# Designing a minibinder against a Serratia YcgJ family protein

Target, a YcgJ family protein from Serratia: MSTRQWISRAGWRRGCLFFCVALGVTGAAAAANETALFFPDETPHVVCDATAGFCADAQGISFGLTALYLGAPAQDALLSRLAQAPMGALKRFTLSNGALCDSRLSACFTDASAQQRDVTLTRRLFGE

Starting minibinder: MKEITKEEREFLKEAFRYELAEMLKNGITEESIDKFAKRFAKSPWSEEFLKEFLRNVIKEEKQ

All structures and binding effects here were predicted from computer models, not measured.

## Round 1

E8I, F11M and W45Y were together predicted to impair binding. In the binder's first helix, Phe11 had rested against the target's Leu82, Met87 and Leu90, whereas methionine reached only Leu90. In the binder's loop, Tyr45 lost tryptophan's contact with target Leu79. Thinner hydrophobic coverage probably contributed.

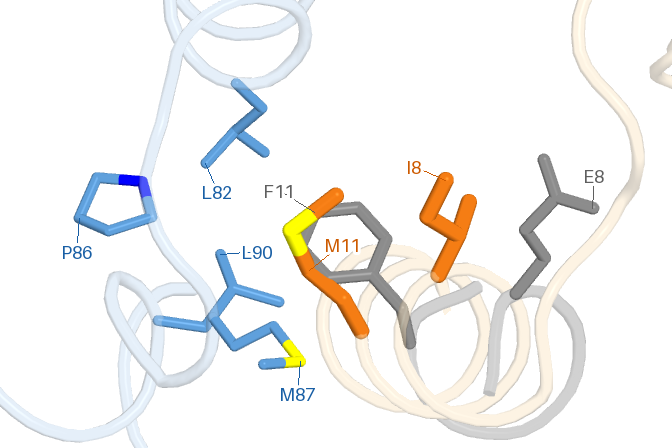
F11M and E8I near target Leu82, Met87 and Leu90, with old side chains gray, new ones orange and target residues blue. Each close-up shows one of several predicted models, with close polar atoms joined by dashes; only those that persist from model to model count as bonds in the text.

## Round 2

E14K, A15V, E19D and P44F brought a large predicted loss. The variant could not be placed reliably on the target, leaving the cause uncertain. Lysine did replace a glutamate that had paired with target Lys91, and valine added bulk where Ala15 sat against target Phe63.

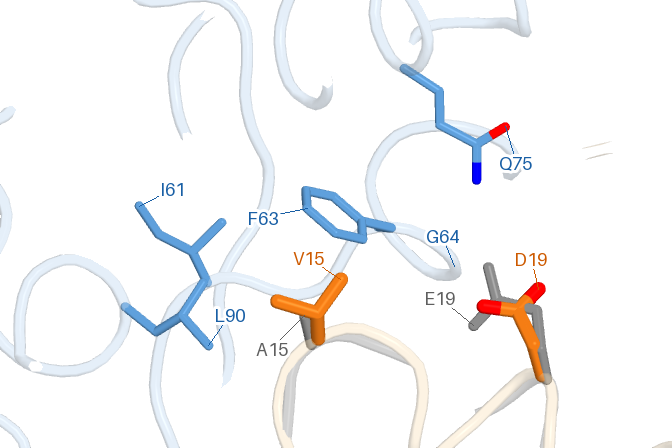
A15V and E19D laid onto the earlier pose, near target Phe63, Gly64 and Gln75.

## Round 3

F11Y, F40Y, K42S and F49Y were predicted to destabilize the complex. Tyr11 and Tyr40 kept most of their packing and added hydrogen bonds to the target's Leu82 backbone and Gln75, respectively. Ser42, however, lost lysine's contacts with target Leu79 and Ser80, which may have outweighed those additions.

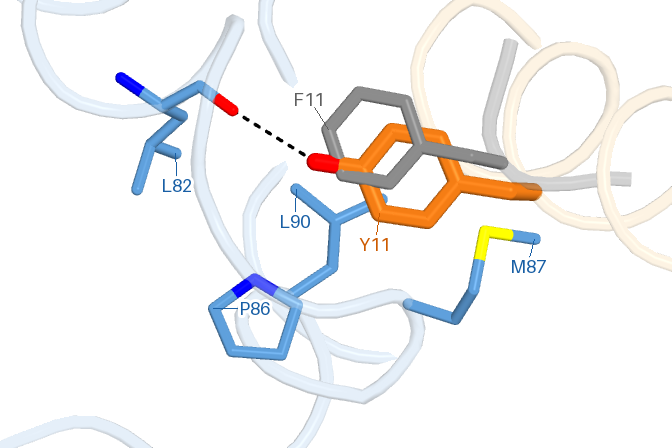
F11Y beside target Leu82, Pro86, Met87 and Leu90.

## Round 4

Combining A15V, F16L and R39V gave a predicted loss. Val15 lacked alanine's backbone hydrogen bond to target Phe63, and Leu16 lost the ring's contacts with target Phe63 and Leu79. In the second helix, Val39 could not reproduce arginine's bonds to target Gln75 and Asp76. Any of these could have mattered.

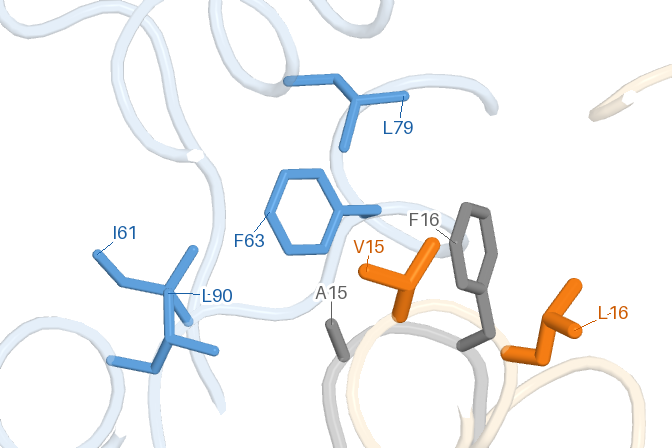
A15V and F16L near target Phe63, Leu79 and Leu90.

## Round 5

E7M, E8L and F11Y were predicted to impair binding. Met7 only grazed target Met87, which glutamate had lain against, and Leu8 found no lasting partner. Tyr11 again bonded to the target's Leu82 backbone without a net benefit for the variant, perhaps because burying a hydroxyl carries a cost.

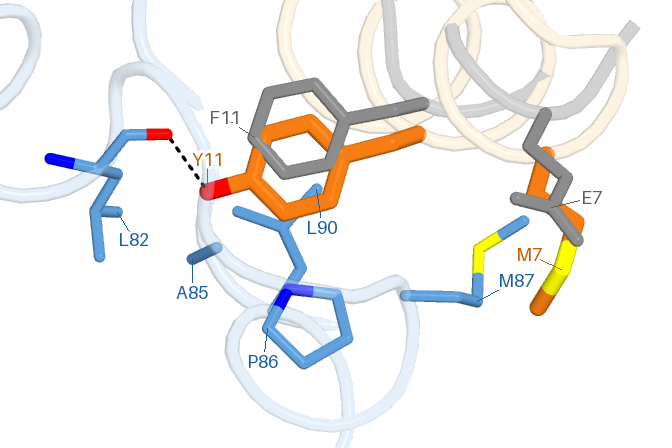
F11Y and E7M near target Leu82, Met87 and Leu90.

## Round 6

E14L alone produced a predicted gain and became the current lead. Glu14 had formed a salt bridge with target Lys91; leucine instead nestled against both Lys91 and Leu90. Exposed salt bridges compete with water, so extending the hydrophobic patch was plausibly worth more.

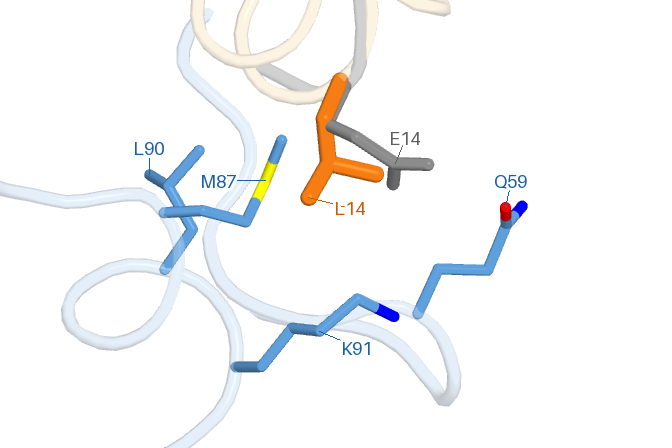
E14L beside target Leu90 and Lys91.

## Round 7

Y18E, F40H and S43P were predicted to destabilize the complex relative to the current lead. Tyr18 had hydrogen-bonded to target Asp57; glutamate bonded to target Ser62 instead and brought a like charge near Asp57. His40 merely brushed target Gln75 and Leu79, where phenylalanine had packed. The swaps' separate effects remained unresolved.

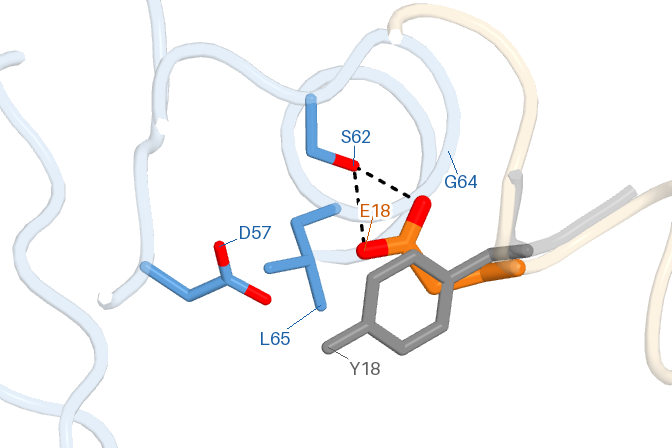
Y18E near target Asp57, Ser62 and Leu65.

## Round 8

A large predicted loss followed L14E, M23F, P44R and S46P. The binder shifted, and Glu14 regained its salt bridge to target Lys91 at the expense of leucine's packing. Arg44 bonded to the backbone of target Ala83 and Ala85, but binder Phe40 and Lys42 lost contacts. Undoing round 6 probably explained part of the decline.

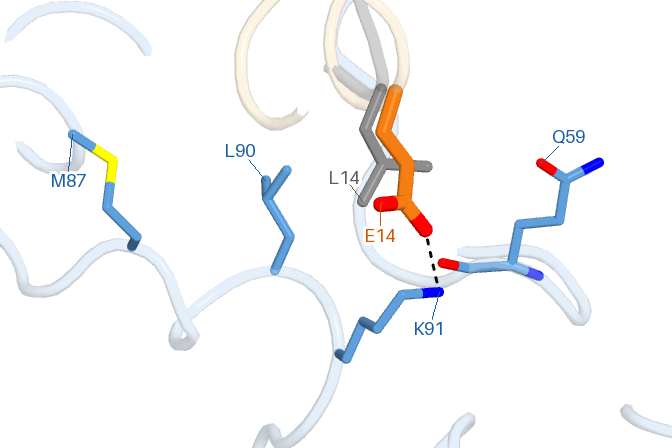
L14E beside target Leu90 and Lys91.

## Round 9

P44G left predicted binding essentially unchanged and was not kept. Proline had leaned on target Ala83, while glycine only skimmed Ala83 and Gln84, suggesting that this loop contact contributed little.

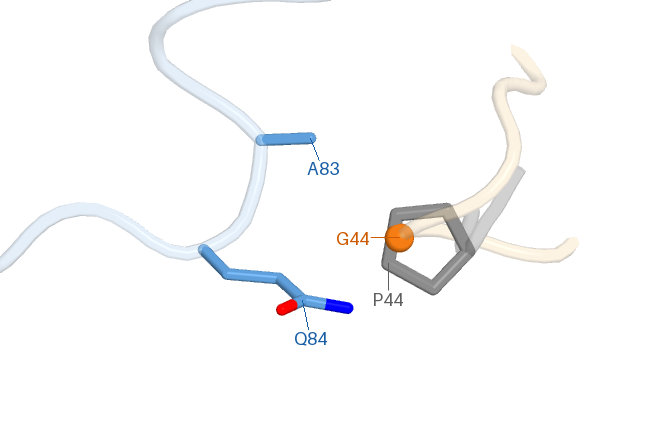
P44G near target Ala83 and Gln84.

## Round 10

E19P, A21K, S43P and E52Q were predicted to impair binding severely. Pro19 lost glutamate's hydrogen bonds to the target's Gly64 backbone and Gln75, and proline may also have strained the first helix. The other three positions had little or no target contact, making E19P the likeliest cause.

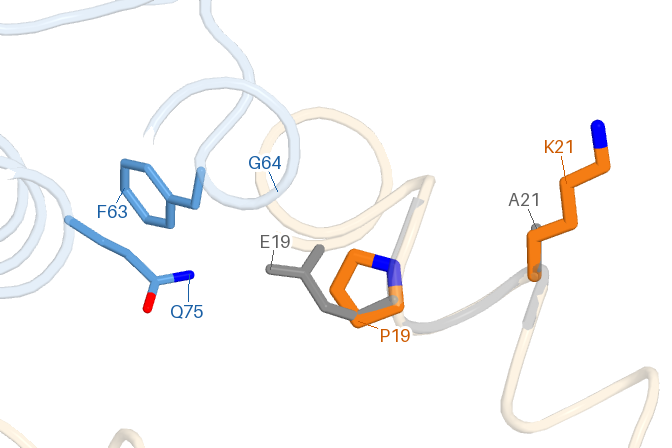
E19P and A21K with target Phe63, Gly64 and Gln75.

## Round 11

L14I, A15S and R17V resulted in a large predicted loss. No dependable bound arrangement emerged. Arg17 had formed a salt bridge with target Asp57 and hydrogen bonds to the backbone of target Gly60 and Ile61. Valine's side chain could supply neither, though the other swaps may have contributed.

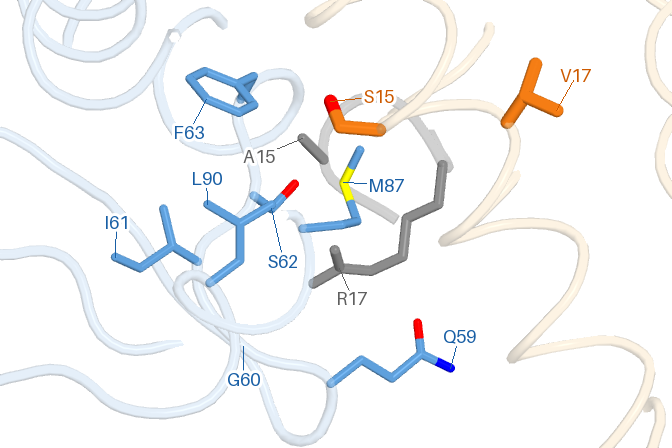
A15S and R17V near target Gly60, Ile61 and Phe63.

## Round 12

A15G, Y18E, S43P and E52Q were predicted to stabilize the complex, and all four entered the current lead. Gly15 gave up alanine's packing but kept the backbone hydrogen bond to target Phe63, which binder Phe11 now also touched. Removing the methyl group may have allowed a closer fit, although no swap was isolated. Glu18 again bonded to target Ser62 while sitting near Asp57, so that like charge was evidently tolerable. Pro43 and Gln52 added little or no contact.

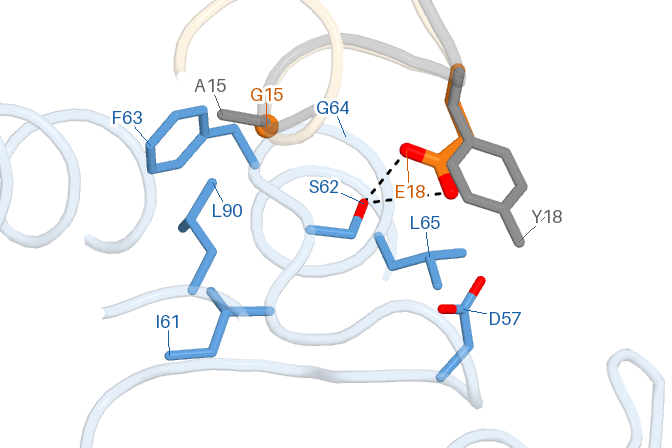
A15G and Y18E near target Asp57, Ser62 and Phe63.

## Round 13

F11S, E18D and R39Y were predicted to destabilize the complex strongly. Of phenylalanine's four target partners, Ser11 retained only Leu82, losing Phe63, Met87 and Leu90. Tyr39 dropped arginine's bonds to target Gln75 and Asp76. A new salt bridge between Asp18 and target Arg4 apparently could not compensate.

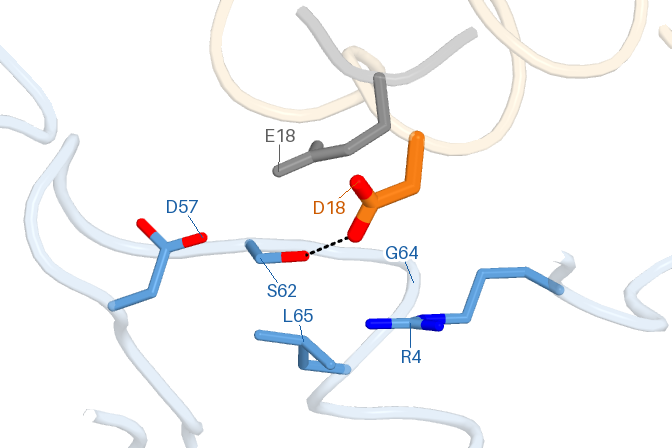
E18D near target Arg4, Asp57 and Ser62.

## Round 14

R17T by itself caused a large predicted loss, and the binder had no reliable placement. Short, uncharged threonine presumably could not replace arginine's pairing with target Asp57, its packing on Gln59 and Ser62, or its bonds to the Gly60 and Ile61 backbone. This pointed to Arg17 as an anchor.

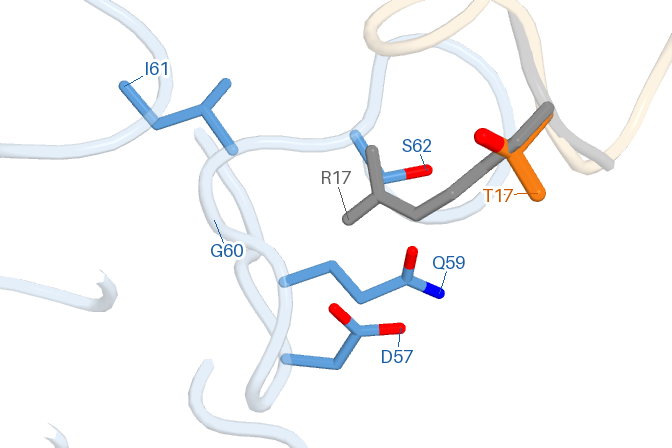
R17T laid onto the earlier pose, near target Asp57, Gly60 and Ile61.

## Round 15

R9F, K35E and P44G were predicted to improve binding and joined the current lead. Positions 9 and 35 had no lasting target contact before or after, and Gly44 only grazed target Ala83. Binder Trp45 newly reached target Leu82, perhaps through a loop adjustment. Since P44G alone had been neutral earlier, the contacts did not fully explain the gain.

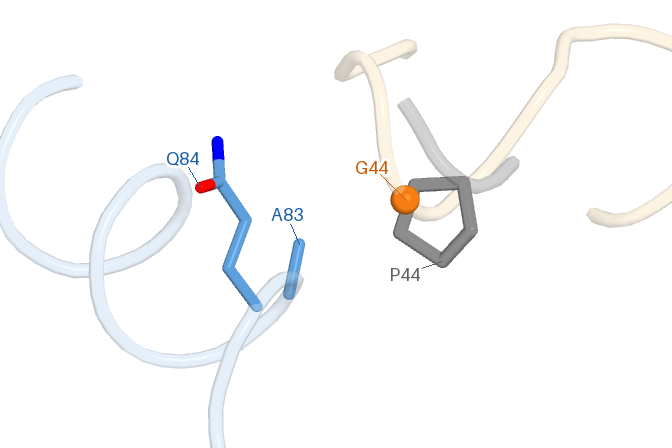
P44G beside target Ala83 and Gln84.

## Round 16

The single swap G15T was predicted to impair binding sharply. Threonine pressed against target Phe63, and glycine's backbone hydrogen bond to it disappeared, as did contacts made by binder Phe11, Phe16 and Glu19. The branched side chain probably held the helix away from the target, consistent with valine losing the same bond in round 4.

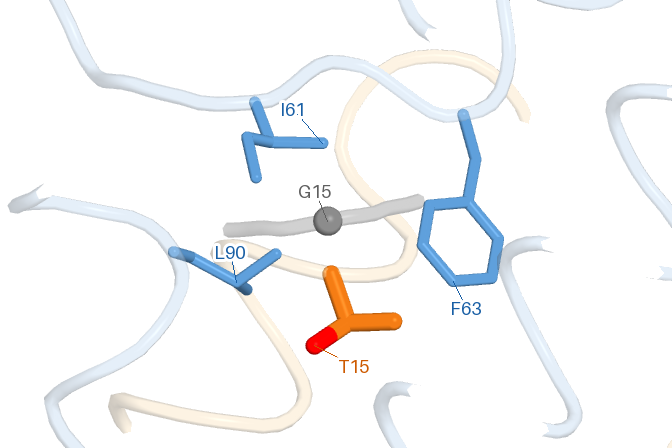
G15T near target Ile61, Phe63 and Leu90.

## Round 17

F16Y made no appreciable difference to predicted binding and was not adopted. Tyrosine preserved the contacts with target Phe63 and Leu79, suggesting that the ring mattered and the hydroxyl added little.

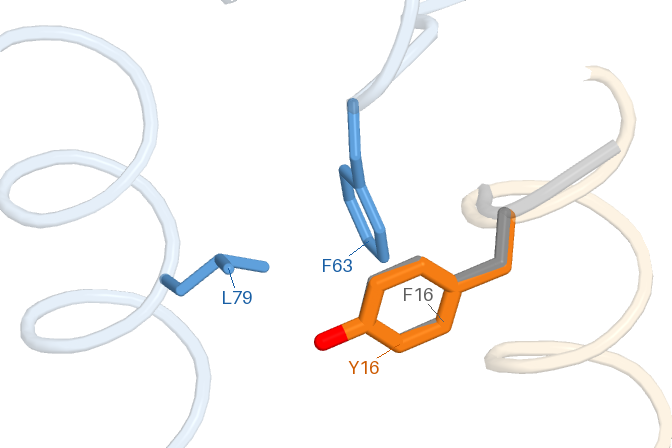
F16Y beside target Phe63 and Leu79.

## What this target wants from a binder

The best design came from round 15 and carried R9F, E14L, A15G, Y18E, K35E, S43P, P44G and E52Q. Its interface was modelled with confidence, and it showed a large predicted gain over the start.

Final sequence: MKEITKEEFEFLKLGFREELAEMLKNGITEESIDEFAKRFAKPGWSEEFLKQFLRNVIKEEKQ

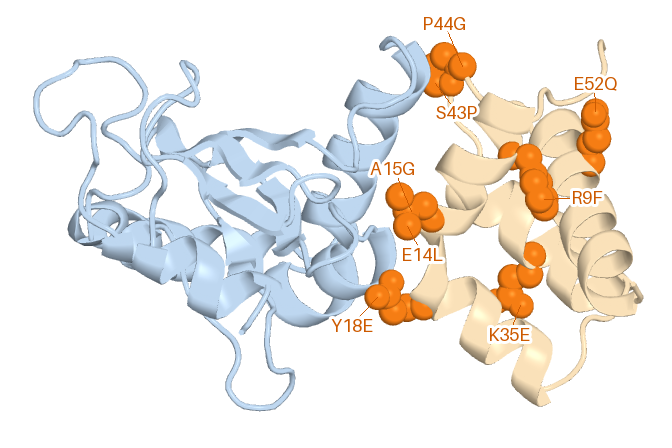
The final complex, with the target pale blue, the binder pale orange and side chains that differ from the start as orange spheres.

The predictions favored a first helix lying close against the target. The clearest preferences were arginine at binder position 17, engaging target Asp57 and the neighbouring backbone, and a tiny residue at 15, preserving the backbone bond to target Phe63. Glycine occupied that position in the best design, and alanine also allowed the bond.

Around these, the models favored hydrophobic coverage of the target's Phe63, Leu79, Leu82, Met87 and Leu90. The binder supplied it with Leu14, an aromatic ring at 16 and, on evidence from combined swaps only, Phe11, Phe40 and Trp45. Binder Glu19 bonded to target Gln75, and binder Lys42 paired with target Asp76 in the final model. Position 18 accommodated tyrosine or glutamate, and position 44 proline or glycine.

The predictions argued against shortening Arg17, putting a branched side chain at 15, shrinking the contacting aromatics or placing proline at 19. Extra polar bonds generally did not make up for lost packing.